Biochemist: The target is glutathione gamma-glutamylcysteinyltransferase from Pentapetalae, possibly a single domain of it.

Target sequence: MAIAGLYRRLLPSPPAIEFASSEGKQLFTEAIQSGTMENFYRLISNFQTQSEMTYCGLASLSMVLNALAIDPGRKWKGPWRWFDESMLDYCEPLEEVRARGISFRKLVGLAQCAGAEVQAFRTNQSSIRDFRKYVLRCSTSDDCHLISSYYRGALKQTGAGHYSPIGGYHAGKDMALILDVARFKYPPHWVPLTLLWDAMDRVVDGTTGQRRGFMLISRPHKEPGLLCTLA

Starting minibinder: SNGLTPEQKEQKLLQEAKDILDMLVEKEFKEIKAENLTPEQIKQDLKGVVERFKIRLQFLRSRMSEENLQKLEEKLEKIKERLLKRV

Predicted structure:
Amino acid sequence: MAIAGLYRRLLPSPPAIEFASSEGKQLFTEAIQSGTMENFYRLISNFQTQSEMTYCGLASLSMVLNALAIDPGRKWKGPWRWFDESMLDYCEPLEEVRARGISFRKLVGLAQCAGAEVQAFRTNQSSIRDFRKYVLRCSTSDDCHLISSYYRGALKQTGAGHYSPIGGYHAGKDMALILDVARFKYPPHWVPLTLLWDAMDRVVDGTTGQRRGFMLISRPHKEPGLLCTLA
Amino acid sequence: SNGLTPEQKEQKLLQEAKDILDMLVEKEFKEIKAENLTPEQIKQDLKGVVERFKIRLQFLRSRMSEENLQKLEEKLEKIKERLLKRV
């Protein structure tokens, strides 16, 4: 009797470059030397595997909130206050996320409920030039993290819509590091930024009819204005 | 003006928050309606949005009395009732 199921998918390369490959390691070294991997350290320290097939949004957000040291304000297990996926039950019942995943709009709202400041852009509300600027900004600091909502098919990957944080940037070759939270499926990988933009823009989300996009998540300002506090 | 008492400053802040909530919830409602949702799904999502804004109000605890935070929650309920009729 053959063993049912899949043991890790082969990462299509090109267009992606596996993080741990010889070429991936060279990209990492060069990006470190360019100072565009500053966000990597806190993200990798909190790198999570999504626990359900539909939890890529929750896993990505959990990584980012913990990387920003945002306090969930209640216990997860024992004495520990920590963002696990199970802690992201503020405004969206977890059983509904398990059944249907989480839309871009709802993930933004969830990040806000968790106490983060969020700037969100669908591709029809931004441009690749602005996206590159934001990726660069996030990659040169550890106080703002970017989650991309993209279509896997554009990367030649199996699956449909997916969320992952961007773990770094190689400016010379214009490549972003995807910290893919479906760790049982694909390892972390570099992709051309232009292709990642196309992956966000090319295929509308069939469940909403809306373009995909990206969100910038940061700690709230120490004394934020009223609009910032409520948004 | 600079002549406002602390209580008058809080009432001004309360009114500003009410106006901001009107704007933000209406913006979210417009985004919900742009999605391919049934009327029942729109109503459910709107209720969820209002609950999210109630959670966000807790970040104002250091700037407003509990009484005024309750008034903002009541404002959110009125916005929800008004928008549900427009679905």
């Amino acid at each position: 009797m053959a063993i049912a199921g899949l043991y890790r998918r082969l990462l299509p390369s090109p267009p992606a470059i596996e993080f741990a490959s010889s070429e991936g390691k060279q990209l990492f070294t060069e990006a470190i030397q360019s100072g565009t991997m500053e966000n990597f350290y806190r993200l990798i320290s909190n790198f999570q595997t999504q626990s359900e097939m539909t939890y890529c949004g929750l896993a990505s957000l959990s990584m980012v909130l913990n990387a920003l040291a945002i306090d969930p304000g209640r216990k997860w297990k024992g004495p520990w206050r920590w963002f696990d996926e199970s802690m992201l039950d503020y405004c969206e019942p977890l059983e509904e996320v398990r059944a249907r995943g989480i839309s871009f709009r709802k993930l933004v709202g969830l990040a806000q409920c968790a106490g983060a400041e969020v700037q969100a852009f669908r591709t029809n509300q931004s441009s690749i030039r602005d996206f590159r600027k934001y990726v660069l900004r996030c990659s040169t600091s550890d106080d703002c993290h970017l989650i991309s909502s993209y279509y896997r098919g554009a990367l030649k990957q199996t699956g449909a819509g997916h969320y992952s944080p961007i773990g770094g940037y190689h400016a010379g070759k214009d490549m972003a590091l995807i910290l893919d939270v479906a760790r049982f499926k694909y390892p972390p990988h570099w992709v051309p930024l232009t292709l990642l933009w196309d992956a966000m823009d090319r295929v509308v989300d069939g469940t909403t009819g809306q373009r995909r996009g990206f969100m910038l998540i940061s700690r709230p300002h120490k004394e934020p204005g009223l609009l910032c506090t409520l948004a | 003006s600079n002549g406002l008492t602390p209580e008058q400053k809080e009432q001004k802040l309360l009114q500003e928050a009410k106006d901001i909530l009107d704007m933000l919830v209406e913006k979210e409602f417009k985004e919900i309606k742009a999605e391919n949702l049934t009327p029942e799904q729109i109503k459910q999502d709107l209720k969820g949005v209002v609950e999210r804004f109630k959670i966000r109000l807790q970040f104002l605890r250091s700037r407003m009395s509990e009484e005024n935070l309750q008034k903002l929650e009541e404002k959110l309920e009125k916005i929800k009732e008004r928008l549900l009729k427009r679905v």

Structural biologist: All the structures and binding effects we discuss are computed, not measured.

Biochemist: The first design pairs Asp45Gln with Arg56Val in the binder's second helix. Asp45 forms salt bridges with target Arg105 and Lys106, while Arg56 hydrogen-bonds to the target backbone at Gln112, Cys228, Thr229 and Ala231. What happens?

Structural biologist: The pair is strongly disfavored by the calculation, so the starting design remains our baseline. No reliable bound arrangement emerges. Losing those polar contacts is a plausible cause, but neither mutation can be singled out.

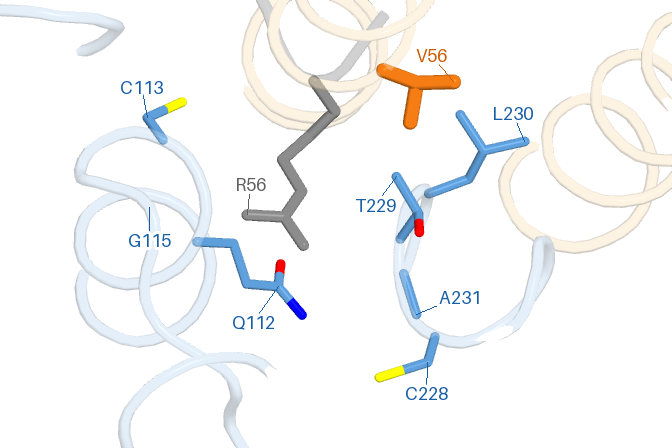
Arg56Val overlaid on the earlier pose near target Gln112 and Cys228 to Ala231, with the old side chain gray, the new orange and target residues blue. Throughout, dashed lines are the polar contacts of just the one model drawn; some don't hold up in repeat predictions, and the text doesn't count them.

Biochemist: Binder Ile55, on the same helix, rests against target Tyr90 and Cys113. What does Ile55Lys do?

Structural biologist: Predicted affinity is about the same, and isoleucine stays. The lysine hydrogen-bonds to the Tyr90 backbone, perhaps offsetting the lost packing and the contacts that binder Phe59 and Arg63 give up.

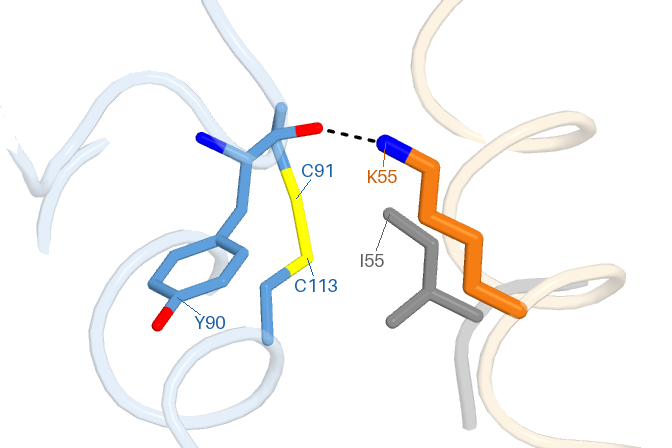
Ile55Lys beside target Tyr90, Cys91 and Cys113.

Biochemist: And Gln44Arg? That second-helix glutamine has no lasting contact with the target.

Structural biologist: The modelled interface improves, making this the baseline. Arg44 forms a salt bridge with target Glu96, which probably outweighs its proximity to the target's positive Arg100 and Lys106. Binder Arg56 also gains packing against target Leu230.

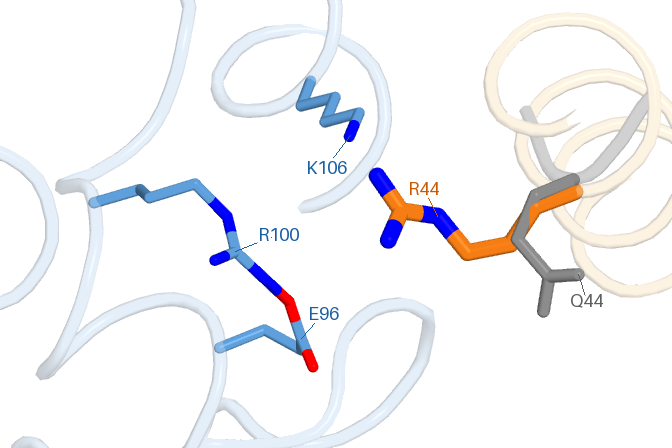
Gln44Arg with target Glu96, Arg100 and Lys106.

Biochemist: Arg56Glu reverses the charge of the binder residue making that contact and the backbone hydrogen bonds I described. How does it fare?

Structural biologist: It comes out roughly level in the calculation, and Arg56 is retained. The binder shifts, with glutamate packing against target Gln112 and hydrogen-bonding to the backbone of target Leu226. Rearranged hydrophobic contacts nearby may compensate for the arginine's lost bonds.

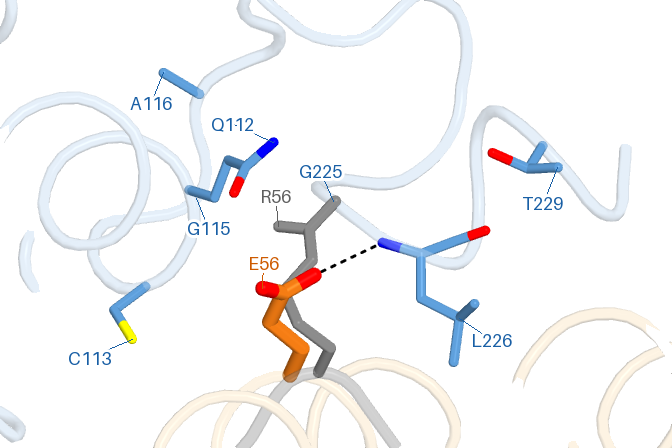
Arg56Glu among target residues including Gln112, Leu226 and Thr229.

Biochemist: In the loop after the binder's first helix, Asn36 lies against target Thr208, and their backbones hydrogen-bond. What about Asn36Arg?

Structural biologist: The calculation has no clear preference, so Asn36 stays. Arginine keeps those contacts, touches target Gly209 and bonds to the backbone of target Gly206. The backbone pairing, available to either residue, may be what matters here.

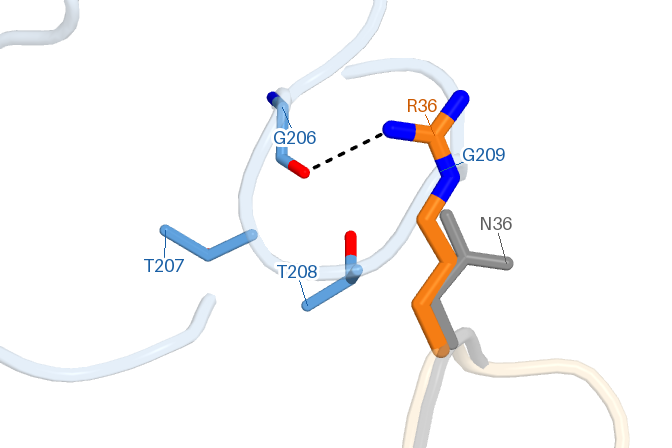
Asn36Arg alongside target Gly206 to Gly209.

Biochemist: Its neighbor Glu35 forms salt bridges with target Arg105 and Arg122 and leans on target Thr208. What follows from Glu35Thr?

Structural biologist: Predicted affinity is far lower, and the mutation is dropped. The binder cannot be placed with confidence, probably because a short, neutral threonine cannot replace a carboxylate that pairs with arginines.

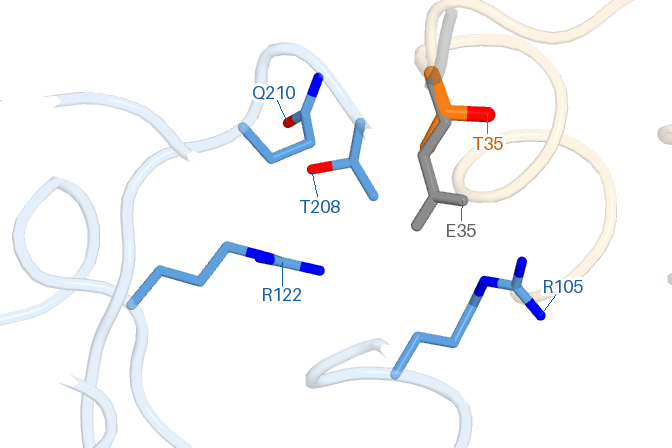
Glu35Thr superimposed on the earlier pose, near target Arg105, Arg122 and Thr208.

Biochemist: Suppose Glu35Lys comes with Glu28Tyr, where the first-helix glutamate only grazes target Arg105?

Structural biologist: That design is a much poorer predicted binder and is set aside. It has no dependable pose. Lysine would face the target's arginines with a like charge, although the tyrosine may contribute too.

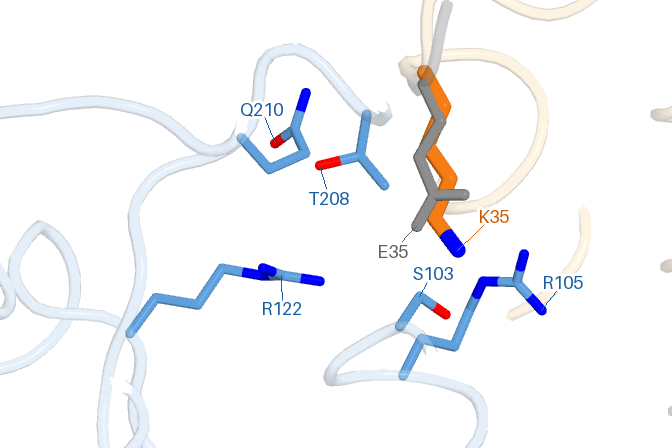
Glu35Lys overlaid on the earlier pose, with target Arg105, Arg122 and Thr208.

Biochemist: What if both of those glutamates near target Arg105 become aromatic, with Glu28Trp and Glu35Tyr?

Structural biologist: The calculation strongly disfavors this too, leaving the baseline unchanged. Again no convincing complex forms. Aromatic bulk apparently cannot stand in for negative charge, though the individual effects are unresolved.

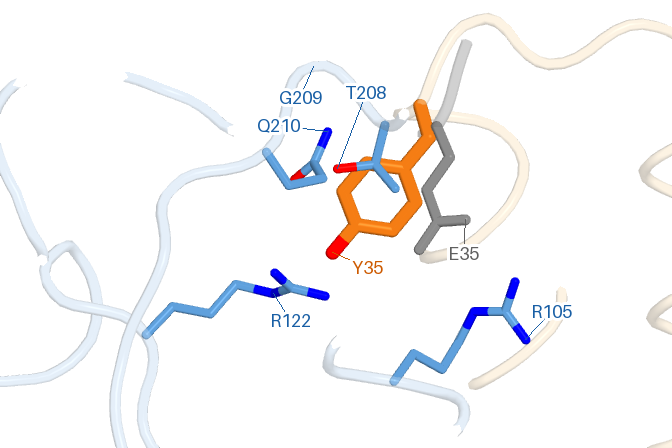
Glu35Tyr placed on the earlier pose, beside target Arg105, Arg122 and Thr208.

Biochemist: Binder Phe53 and Leu57, in the second helix, both just brush target Leu230. How do Phe53Lys and Leu57Val do together?

Structural biologist: Predicted affinity is higher, and both enter the baseline. Lys53 hydrogen-bonds to the backbone of target Leu230 and Ala231, while Val57 remains peripheral. Binder Glu28 also gains a salt bridge with target Arg105. The lysine's bonds could explain the gain, but this design doesn't isolate them.

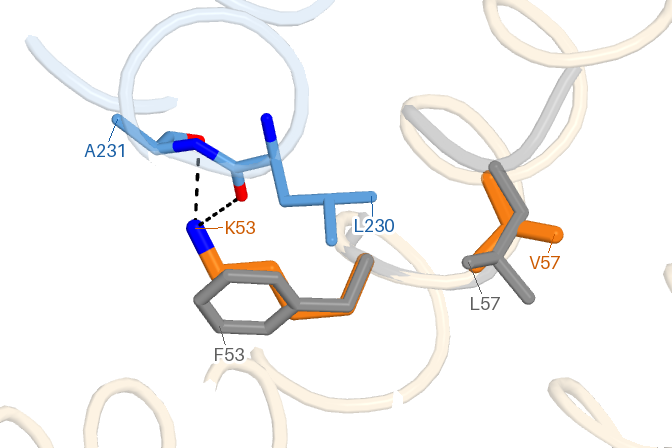
Phe53Lys and Leu57Val with target Leu230 and Ala231.

Biochemist: What does Asp45Arg do alone, given that the aspartate pairs with target Arg105 and Lys106?

Structural biologist: The modelled interface deteriorates sharply, so Asp45 stays. Arg45 finds no stable partner, the binder shifts, and its Glu28 and Ile32 lose hold of target Arg105. Replacing attraction with repulsion likely pushes it off this basic patch.

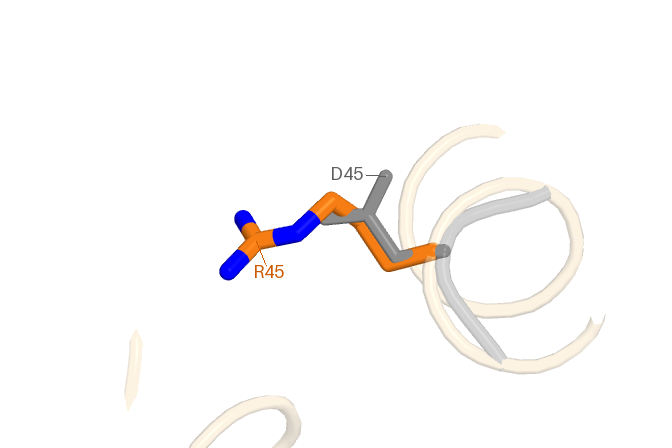
Asp45Arg with the old binder overlaid on the new pose and no target residue near enough to draw.

Biochemist: Binder Glu51, also in the second helix, makes only glancing contact with target Cys91. What about Glu51Lys?

Structural biologist: It is a better predicted binder and becomes the baseline. Lys51 lies against target Tyr90 and Cys91 and hydrogen-bonds to the Tyr90 backbone, while binder Ile55 gains packing on that tyrosine. Lysine seems to suit this loop because it can donate a hydrogen bond to a carbonyl, which glutamate cannot.

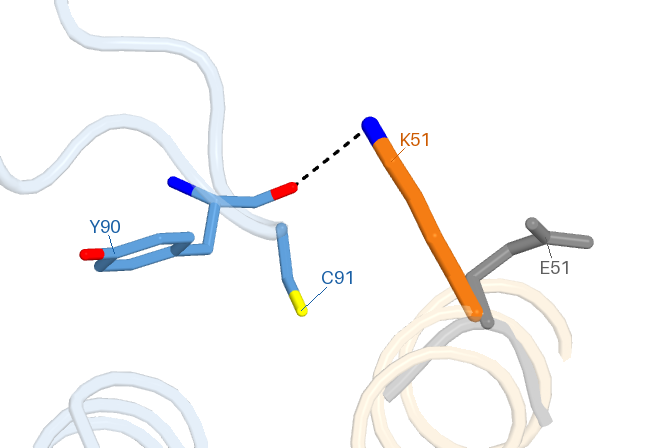
Glu51Lys next to target Tyr90 and Cys91.

Biochemist: In the binder's first helix, Glu16 scarcely reaches target Leu226. Does Glu16Ser matter?

Structural biologist: Predicted affinity hardly moves, and the mutation isn't kept. Serine is just as marginal, suggesting that this position adds little to the interface.

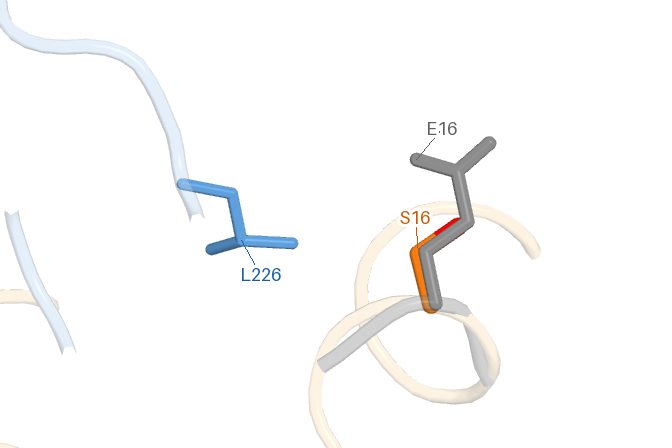
Glu16Ser near target Leu226.

Biochemist: At the end of that helix, Ala34 hydrogen-bonds through its backbone to target Gln210. And with Ala34Asn?

Structural biologist: The modelled interface is about as good, and alanine stays. The same bond persists, presumably because it doesn't depend on the side chain.

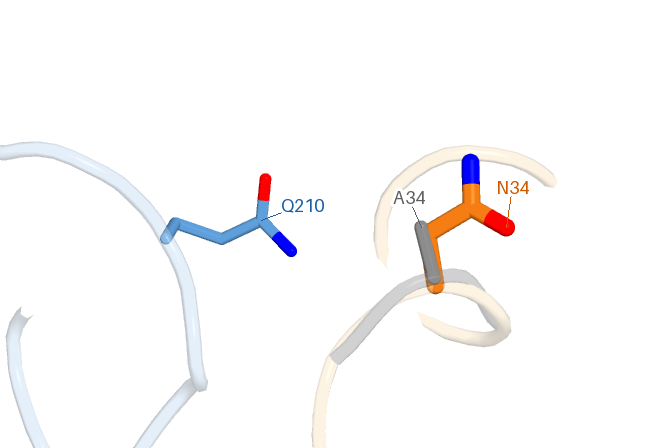
Ala34Asn beside target Gln210.

Biochemist: Now take Lys53Phe with Ile55Met. Lys53 bonds to the target backbone at Leu230 and Ala231, and Ile55 sits against target Tyr90 and Cys113.

Structural biologist: Predicted affinity is much lower, so neither is adopted. Phe53 cannot make the lysine's hydrogen bonds, Met55 touches Tyr90 but not Cys113, and binder Lys51 loses its packing on target Cys91. Losses at either site could be responsible.

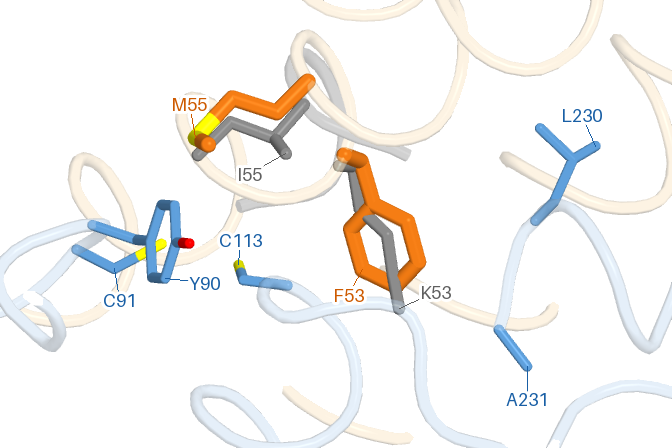
Ile55Met and Lys53Phe with target Tyr90, Cys91, Cys113, Leu230 and Ala231.

Biochemist: In the baseline, binder Glu35 pairs with target Arg105 and rests on target Thr208, while Val49, in the binder's second helix, hardly reaches that arginine. What comes of Glu35Tyr with Val49Ala?

Structural biologist: The design is a far poorer predicted binder, and both mutations are discarded. No well-defined complex emerges. Losing the glutamate's salt bridge is the likeliest cause, since Glu35Thr alone has a similar effect, but a contribution from the alanine can't be excluded.

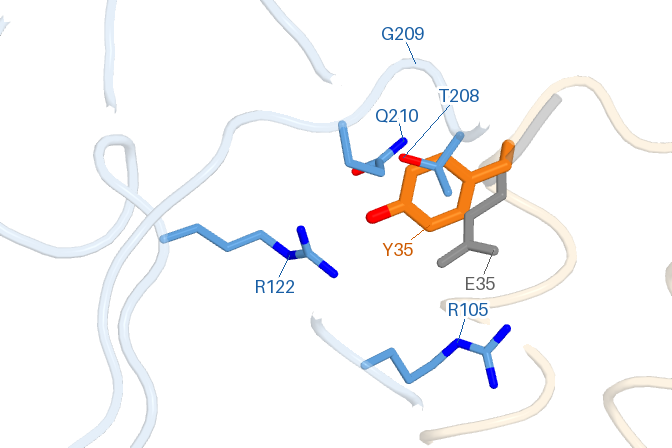
Glu35Tyr superimposed on the earlier pose, near target Arg105, Arg122 and Thr208 to Gln210.

Biochemist: Binder Arg52 lies across target Cys91, Gly109 and Cys113, close to target Arg105, while binder Val57 skims target Leu230. How do Arg52Lys and Val57Leu fare?

Structural biologist: They are heavily disfavored by the calculation, and the baseline holds. Lys52 keeps the same packing partners and Leu57 stays peripheral, so their own contacts don't explain it. The cost may be indirect, since binder Lys51, Ile55 and Arg56 lose packing on target Cys91, Cys113 and Leu230, respectively.

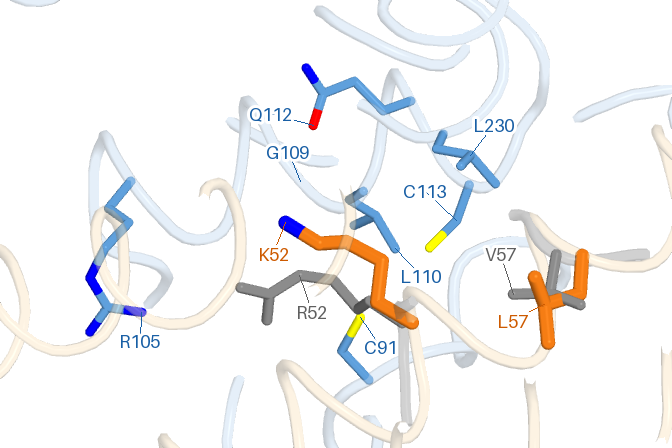
Arg52Lys and Val57Leu with target residues including Cys91, Arg105, Gly109, Cys113 and Leu230.

Biochemist: What about Ile55Met with Lys75His? Ile55 contacts target Tyr90 and Cys113, whereas Lys75, in the binder's third helix, has no persistent partner on the target.

Structural biologist: The modelled interface deteriorates, and neither is kept. Methionine again touches Tyr90 but not Cys113, and binder Lys51 loses both its hydrogen bond to target Tyr90 and its packing on target Cys91. His75 makes no lasting contact, so methionine is the likelier cause, though it isn't isolated.

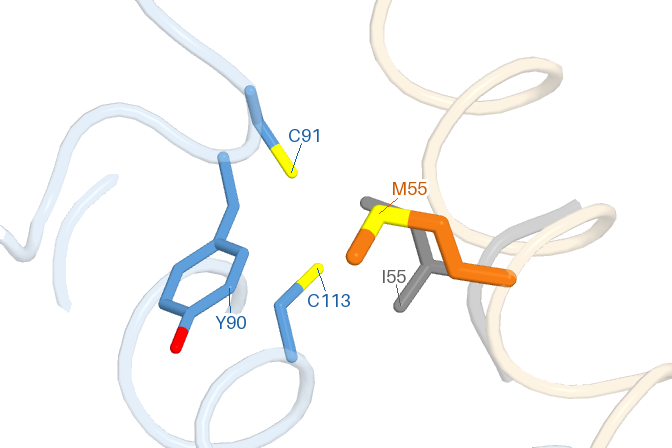
Ile55Met beside target Tyr90, Cys91 and Cys113.

Biochemist: Which design ranks best overall?

Structural biologist: The one carrying Gln44Arg, Glu51Lys, Phe53Lys and Leu57Val. Its predicted affinity is far higher than the starting design's, and its interface is modelled with confidence.

Final minibinder: SNGLTPEQKEQKLLQEAKDILDMLVEKEFKEIKAENLTPEQIKRDLKGVVKRKKIRVQFLRSRMSEENLQKLEEKLEKIKERLLKRV

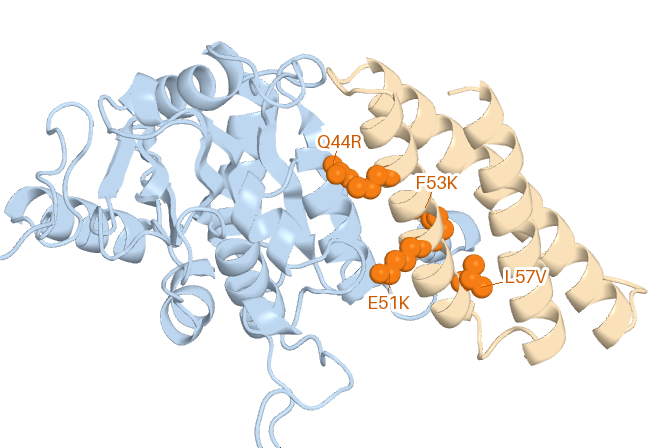
The whole final complex, with the target pale blue, the binder pale orange and the side chains that differ from the start as orange spheres.

Biochemist: So what does this target want from a binder?

Structural biologist: Most clearly, the predictions favor acidic side chains facing target Arg105 and Lys106. Binder Glu35 and Asp45 supply them, with Glu28 adding a salt bridge. Beside that patch, binder positions 34 and 36 bond to a target loop through their backbones and tolerate the substitutions tried.

Binder Leu13, Ala17, Ile20, Leu21, Leu24 and Leu60 form a hydrophobic face over target Leu226, Leu227 and Leu230, although none of these designs varies them. Along the second helix, the predictions favor lysines at 51 and 53, where they can donate hydrogen bonds to the target backbone, in a design with Arg52 and Ile55 against target Cys113 and valine at 57. Arginine is preferred to glutamine at 44, though its salt bridge with target Glu96 doesn't persist in the final model. Binder Arg56 bonds extensively to the target backbone, yet glutamate does about as well in a shifted pose.

Above all, the predictions argue against removing the negative charge at binder position 35 or reversing it at 45. They also disfavor designs with methionine at 55 or lysine at 52, with the caveat that each appears only alongside another mutation.